The target is a protein from Microcystis that contains a HicB-like antitoxin domain, and the sequence here may cover only that domain.

Target sequence: MEQQILEYFLSFKYPISIYPEEEGGYTALIPDLDGCITQGETLEEVMINIEEARELWIETVYFSGKKEITMPSKR

The binding site has a strand side and a helical side. On one, the target's I37, T38 and Q39 follow a loop at D34 to C36, with T27 and L29 nearby. On the other lie the helical residues N49, A53, L56, W57, T60 and V61, followed by K66 and K67 in a loop.

The binder is a 124-residue nanobody, which starts as: QVQLVESGGGLVQAGGSLRLSCAASGFTSSDYAMAWFRRAPGKEREFVAAISSSGSFTYYTDSVKGRFTISRDHAKNTVSLQMNSLRPEDTAVYYCARRDGRAVLVFEETFDYWGQGTRVTVSA

Predicted structure:
Amino acid sequence: MEQQILEYFLSFKYPISIYPEEEGGYTALIPDLDGCITQGETLEEVMINIEEARELWIETVYFSGKKEITMPSKR
Amino acid sequence: QVQLVESGGGLVQAGGSLRLSCAASGFTSSDYAMAWFRRAPGKEREFVAAISSSGSFTYYTDSVKGRFTISRDHAKNTVSLQMNSLRPEDTAVYYCARRDGRAVLVFEETFDYWGQGTRVTVSA
Repeated sequence: MEQQILEYFLSFKYPISIYPEEEGGYTALIPDLDGCITQGETLEEVMINIEEARELWIETVYFSGKKEITMPSKR
Repeated sequence: QVQLVESGGGLVQAGGSLRLSCAASGFTSSDYAMAWFRRAPGKEREFVAAISSSGSFTYYTDSVKGRFTISRDHAKNTVSLQMNSLRPEDTAVYYCARRDGRAVLVFEETFDYWGQGTRVTVSA
């Protein structure tokens, strides 16, 4: 039961913002998930890292219950 | 044993500066993020600043942007928080935190290791 509900939230697809850094590399964040931020040296790496960060954000909030999991914005 | 130890707290007048330091020992992982959190009297612990494993990415809560600077020294295994233009509302116990891996998150629950804290008091 609880694991199935978590899988529902983990299935959400969010807009991702990616910013090239002047010193090299990329920062990615998910605006709908406050504080969900990562970095990578290449675009491929940062996409892997932001997906990991998304899952961790959702799992952390889900098990802590301190806040609601924000629904993806329409864009 | 794995350990994070904060230092550099103290009493300072508003408008002053302090530099906090966090020394890490006993860790073997190479990819980790570091952060500072703080707890004001009667409040929950809140995010202040984070720095990525490489040190190239930093992120700050809005109330400290432009005043605080997080930095790290990989050779010494230290992370610092330079706090300028201090205000009475910056008064808190400041905690150093570490998360193994490359993702940088601002929730205290995502950090694996914590220091015991260093007290900062900013007088009017």

Each chain is numbered sequentially, not by an antibody scheme, and each step mutates the best design so far. All structures and outcomes are computed predictions, with no experiment behind them.

## Step 1: S52L+F57Y+F111Y

Swapping in S52L+F57Y+F111Y is predicted to make the nanobody a stronger binder. In its CDR2 loop, L52 reaches target T38 as well as the Q39 that serine touched. Y57 stays against target T27 and I37 but leaves Q39, which gains a hydrogen bond from binder S54. Position 111, in CDR3, has no steady target contact either way. A better CDR2 fit is plausible, though no single mutation can take the credit. All three carry forward.

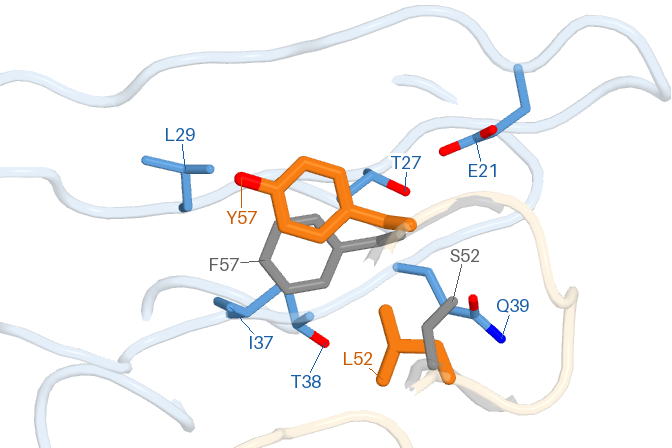
F57Y and S52L near target T27, I37, T38 and Q39, with the old binder laid onto the new pose, old side chains gray, new ones orange and target residues blue. Dashes in these pictures mark polar contacts in a single prediction; the text goes by what most predictions agree on, which may be fewer bonds.

## Step 2: S53R+R102Q+A103V

With S53R+R102Q+A103V, predicted affinity stays about level. In CDR2, R53 gains a salt bridge to target E41. In CDR3, Q102 trades the salt bridge to target E45 for hydrogen bonds to the backbone of Q39 and G40, while V103 rests on target A53 as alanine did. Binder E109 also loses its salt bridge to target K66. Gains and losses may cancel, and the mutations are not kept.

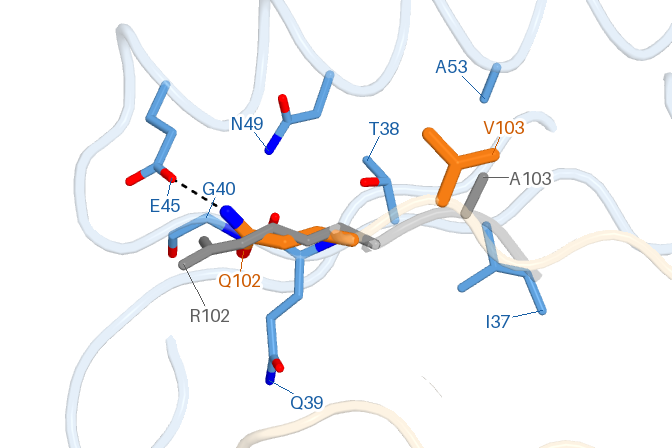
R102Q and A103V beside target Q39, G40, E45 and A53.

## Step 3: D31T+Y59N+F107D

Relative to the best design so far, D31T+Y59N+F107D greatly weakens the predicted association, and no reliable pose emerges. D31, in CDR1, had no steady contact, but Y59 in CDR2 hydrogen-bonded to target D34 and lay against G35 and I37. F107 in CDR3 covered target W57, T60, V61 and K67. Replacing both rings with small polar groups probably strips away hydrophobic packing. The set is dropped.

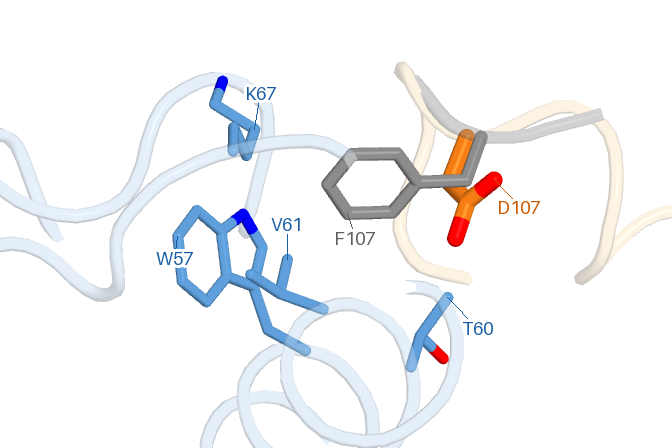
F107D laid onto the earlier design's pose, with target W57, T60, V61 and K67.

## Step 4: L105I

Swapping in L105I is expected to leave an about equally good binder. Either side chain at this CDR3 position nestles against target C36, L56 and W57, suggesting that this greasy patch tolerates a change in branching. Leucine stays.

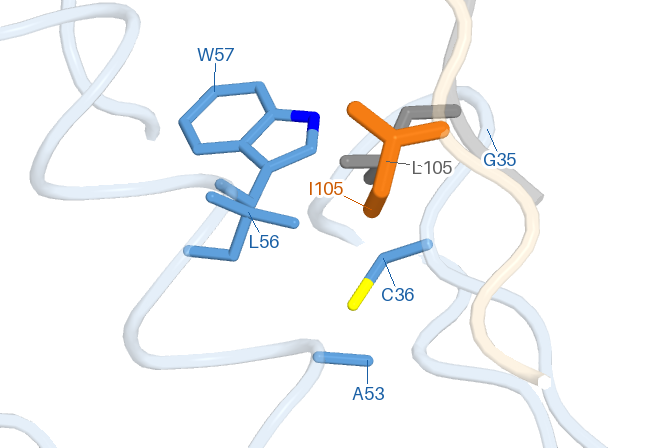
L105I among target C36, L56 and W57.

## Step 5: R102Y+V104L+V106I

With R102Y+V104L+V106I, predicted affinity rises sharply. Y102 gives up the salt bridge to target E45 and leans on N49, keeping a backbone hydrogen bond to T38. L104 retains its backbone pairing with target I37 and now packs against that residue too. I106 extends valine's contact with target G35 to D34. The gain may come from fuller packing along CDR3, and the three mutations carry forward together.

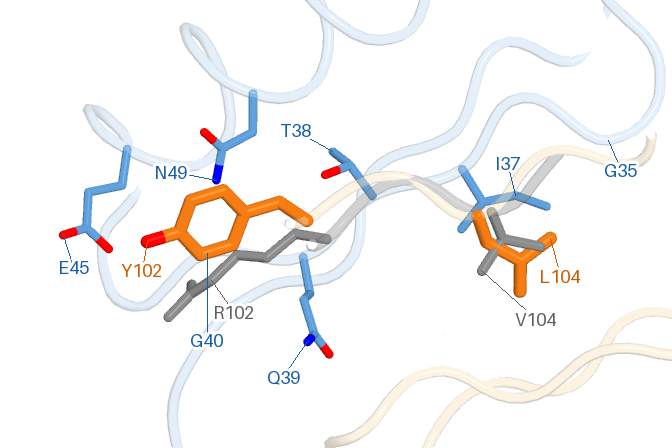
R102Y and V104L with target I37, T38, E45 and N49.

## Step 6: I106S

Compared with the best design so far, I106S greatly weakens the modelled association. Serine hydrogen-bonds to the backbone of target D34 but gives up isoleucine's packing on D34 and G35. Contacts shift along CDR3: L104 and L105 gain some, while Y102 loses target T38 and N49. Nonpolar bulk here seems to seat the loop better than a hydrogen bond does, so I106 stays.

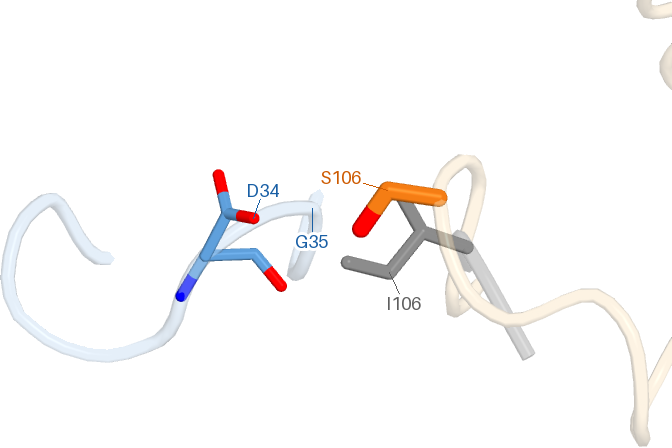
I106S next to target D34 and G35.

## Step 7: Y57F+Y102R+T110F

Introducing Y57F+Y102R+T110F is predicted to give a much weaker binder. F57 loses tyrosine's contact with target L29. In CDR3, F110 only grazes target L56, where threonine sat against both L56 and T60. R102 restores the salt bridge to target E45, apparently too little to offset the lost packing. None is kept.

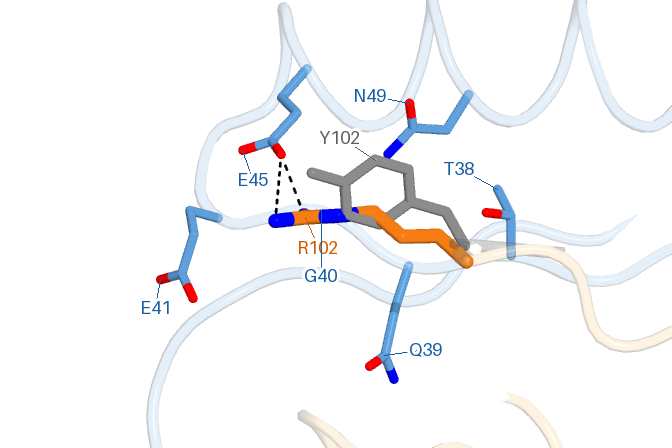
Y102R near target T38, E45 and N49.

## Step 8: A103G

With A103G, predicted affinity falls steeply, and the nanobody can no longer be placed with confidence. Alanine's methyl group sat against target A53. Glycine removes it and makes the backbone more flexible, either of which could unsettle CDR3. Alanine stays.

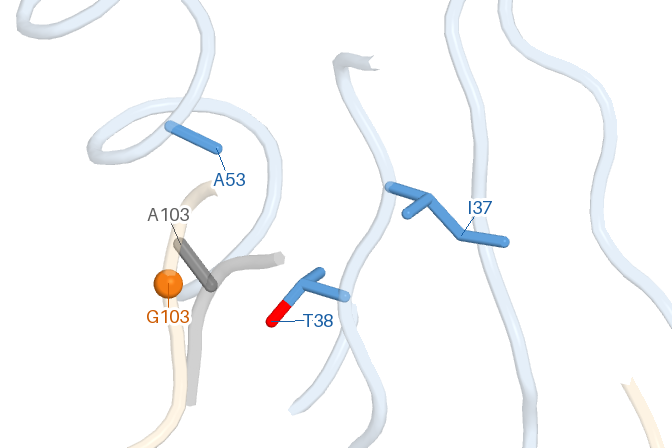
A103G with target I37, T38 and A53.

## Step 9: F107Y

Relative to the best design so far, F107Y weakens the computed association. The ring still covers target W57, T60 and V61 but no longer meets K67, and binder S53 loses a hydrogen bond to target Q39. The added hydroxyl may fit poorly on this largely nonpolar surface. Phenylalanine stays.

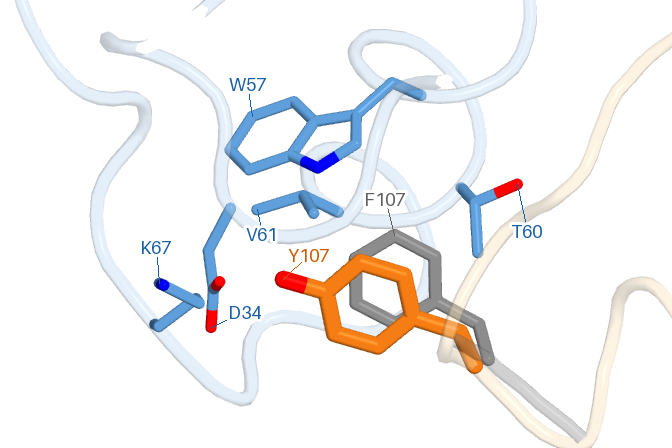
F107Y beside target W57, T60, V61 and K67.

## Step 10: S29F

Swapping in S29F is predicted to produce a stronger binder. Neither residue at this CDR1 position touches the target steadily. Elsewhere, binder Y102 loses its backbone hydrogen bond to target T38, and binder T110 loses target T60. The contacts do not explain the gain, but F29 carries forward.

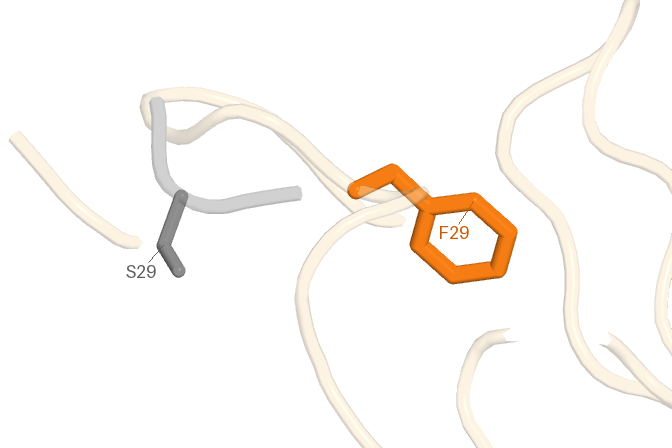
S29F, with the old binder laid onto the new pose and no target residue close enough to draw.

## Step 11: L104F+E108Q+T110N

With L104F+E108Q+T110N, all in CDR3, predicted affinity drops. F104 keeps leucine's contacts with target I37, Q108 skims target K66 as glutamate did, and N110 stays on target L56 while adding a hydrogen bond to T60. Binder A103 gains a backbone hydrogen bond to target T38 but leaves A53, a shift that may account for the decline. The set is dropped.

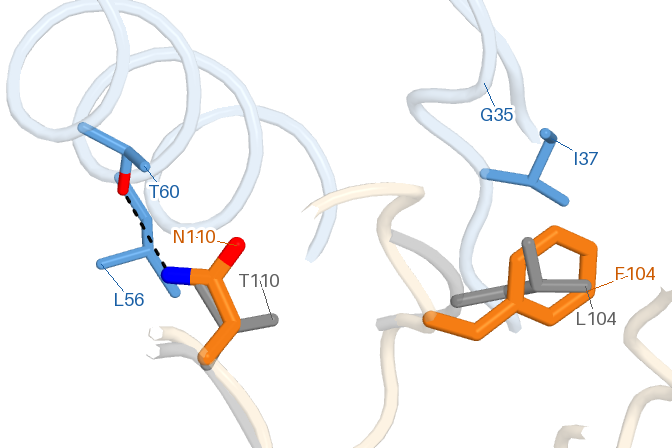
L104F and T110N with target G35, I37, L56 and T60.

## Step 12: Y57Q

Against the best design so far, Y57Q weakens the predicted association. Tyrosine spanned target T27, L29 and I37, whereas glutamine reaches only T27. Binder L52 picks up target I37, and binder A103 again trades target A53 for T38. A flexible polar side chain probably cannot cover the strands as a broad ring does, so Y57 stays.

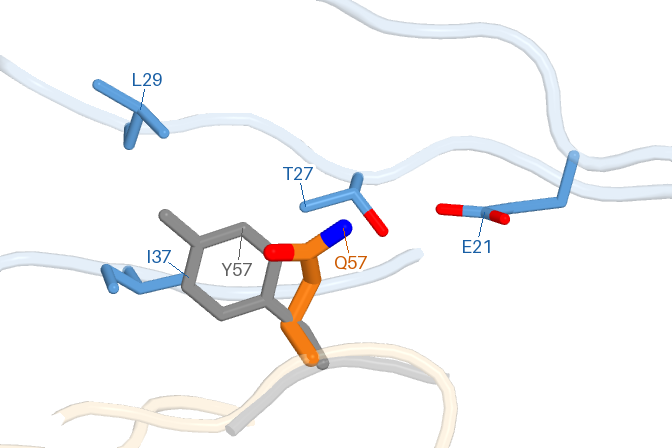
Y57Q near target T27, L29 and I37.

## Step 13: L52S+Y57F+T110S

Introducing L52S+Y57F+T110S is expected to leave a far weaker binder. S52 loses target T38 and hardly reaches Q39, F57 exchanges target L29 and I37 for Q39, and S110 only brushes target L56. Binder S53 and S54 also lose their hydrogen bonds to target Q39, and binder L104 its packing on I37. The smaller side chains seem to loosen both loops, and none is kept.

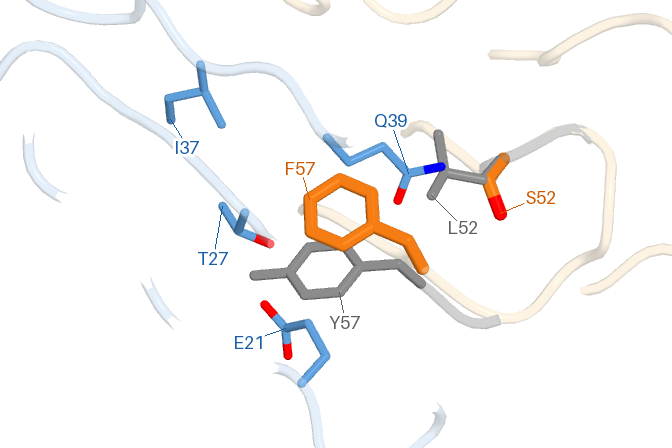
Y57F and L52S near target T27, I37 and Q39, with the old binder laid onto the new pose.

## Step 14: Y57L+F107Y+E109K

With Y57L+F107Y+E109K, predicted affinity plunges, and there is no dependable pose to inspect. Y57L removes the ring covering the target's strands, and F107Y was already unfavorable alone. E109, which rested on target T60, becomes a positive residue that target K66 and K67 might repel. These effects cannot be separated, and the set is dropped.

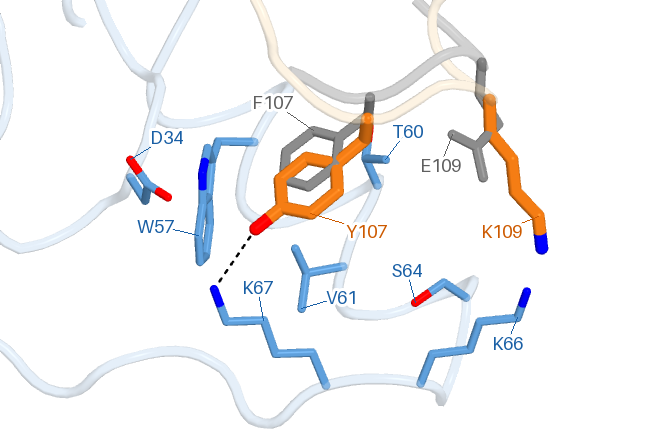
F107Y and E109K with target W57, T60, V61, K66 and K67.

## Step 15: S54G+Y57F+Y102F

Relative to the best design so far, S54G+Y57F+Y102F greatly weakens the modelled association. Each mutation removes a hydroxyl. G54 loses the hydrogen bond to target Q39, F57 keeps only target T27, and F102 leaves target N49 to skim I37, T38 and Q39. Binder L104 gives up target I37, backbone pairing included, for L56 and W57, suggesting that CDR3 slips off the strand. None is kept.

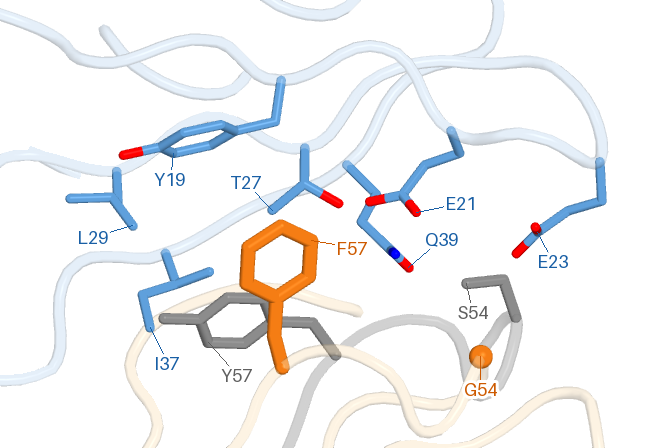
Y57F and S54G near target T27, L29, I37 and Q39.

## Step 16: Y102N+A103L+E109D

Swapping in Y102N+A103L+E109D is predicted to make a much weaker binder, with no trustworthy pose. The replaced CDR3 residues lay against target N49, A53 and T60, respectively. Asparagine and aspartate may fall short of their partners, while leucine may crowd the space alanine filled. The set is dropped.

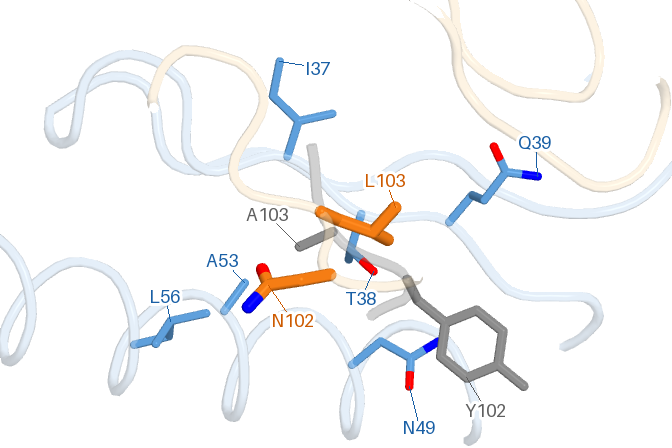
A103L and Y102N beside target T38, N49, A53 and L56.

## What the target wants

The best design overall comes from step 10. It carries S29F+S52L+F57Y+R102Y+V104L+V106I+F111Y, has a confidently modelled interface and is predicted to bind far better than the start.

Final sequence: QVQLVESGGGLVQAGGSLRLSCAASGFTFSDYAMAWFRRAPGKEREFVAAILSSGSYTYYTDSVKGRFTISRDHAKNTVSLQMNSLRPEDTAVYYCARRDGYALLIFEETYDYWGQGTRVTVSA

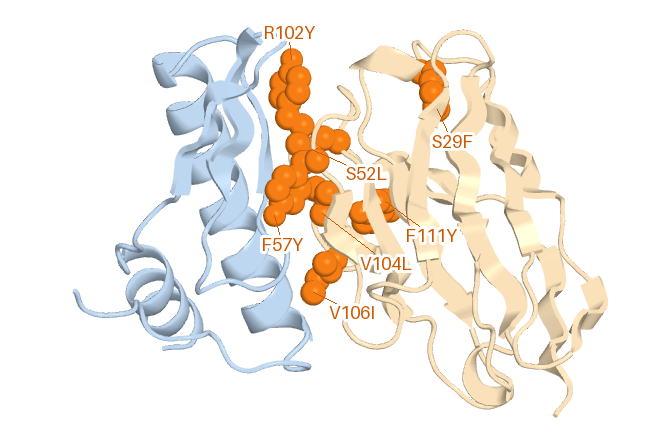
The whole final complex, with the target pale blue, the binder pale orange and side chains that differ from the start as orange spheres.

The predictions favor a largely hydrophobic CDR3 that joins the two sides of the site. L104 pairs its backbone with target I37, I106 supplies bulk at target D34, and Y102 lies on target N49. Position 103 suits a small nonpolar side chain against target A53, position 105 takes leucine or isoleucine, and position 107 prefers phenylalanine over target W57 and V61.

In CDR2, they favor tyrosine at 57 across target T27, L29 and I37, leucine at 52 against target T38 and Q39, and serines at 53 and 54 that hydrogen-bond to Q39. Of these positions, only 57 is tested alone. F29 in CDR1 helps for reasons the contacts do not reveal.

The clearest things to avoid in the binder are glycine at 103, serine at 106, glutamine at 57 and tyrosine at 107. More broadly, the predictions do not reward giving up close packing for an extra hydrogen bond or salt bridge.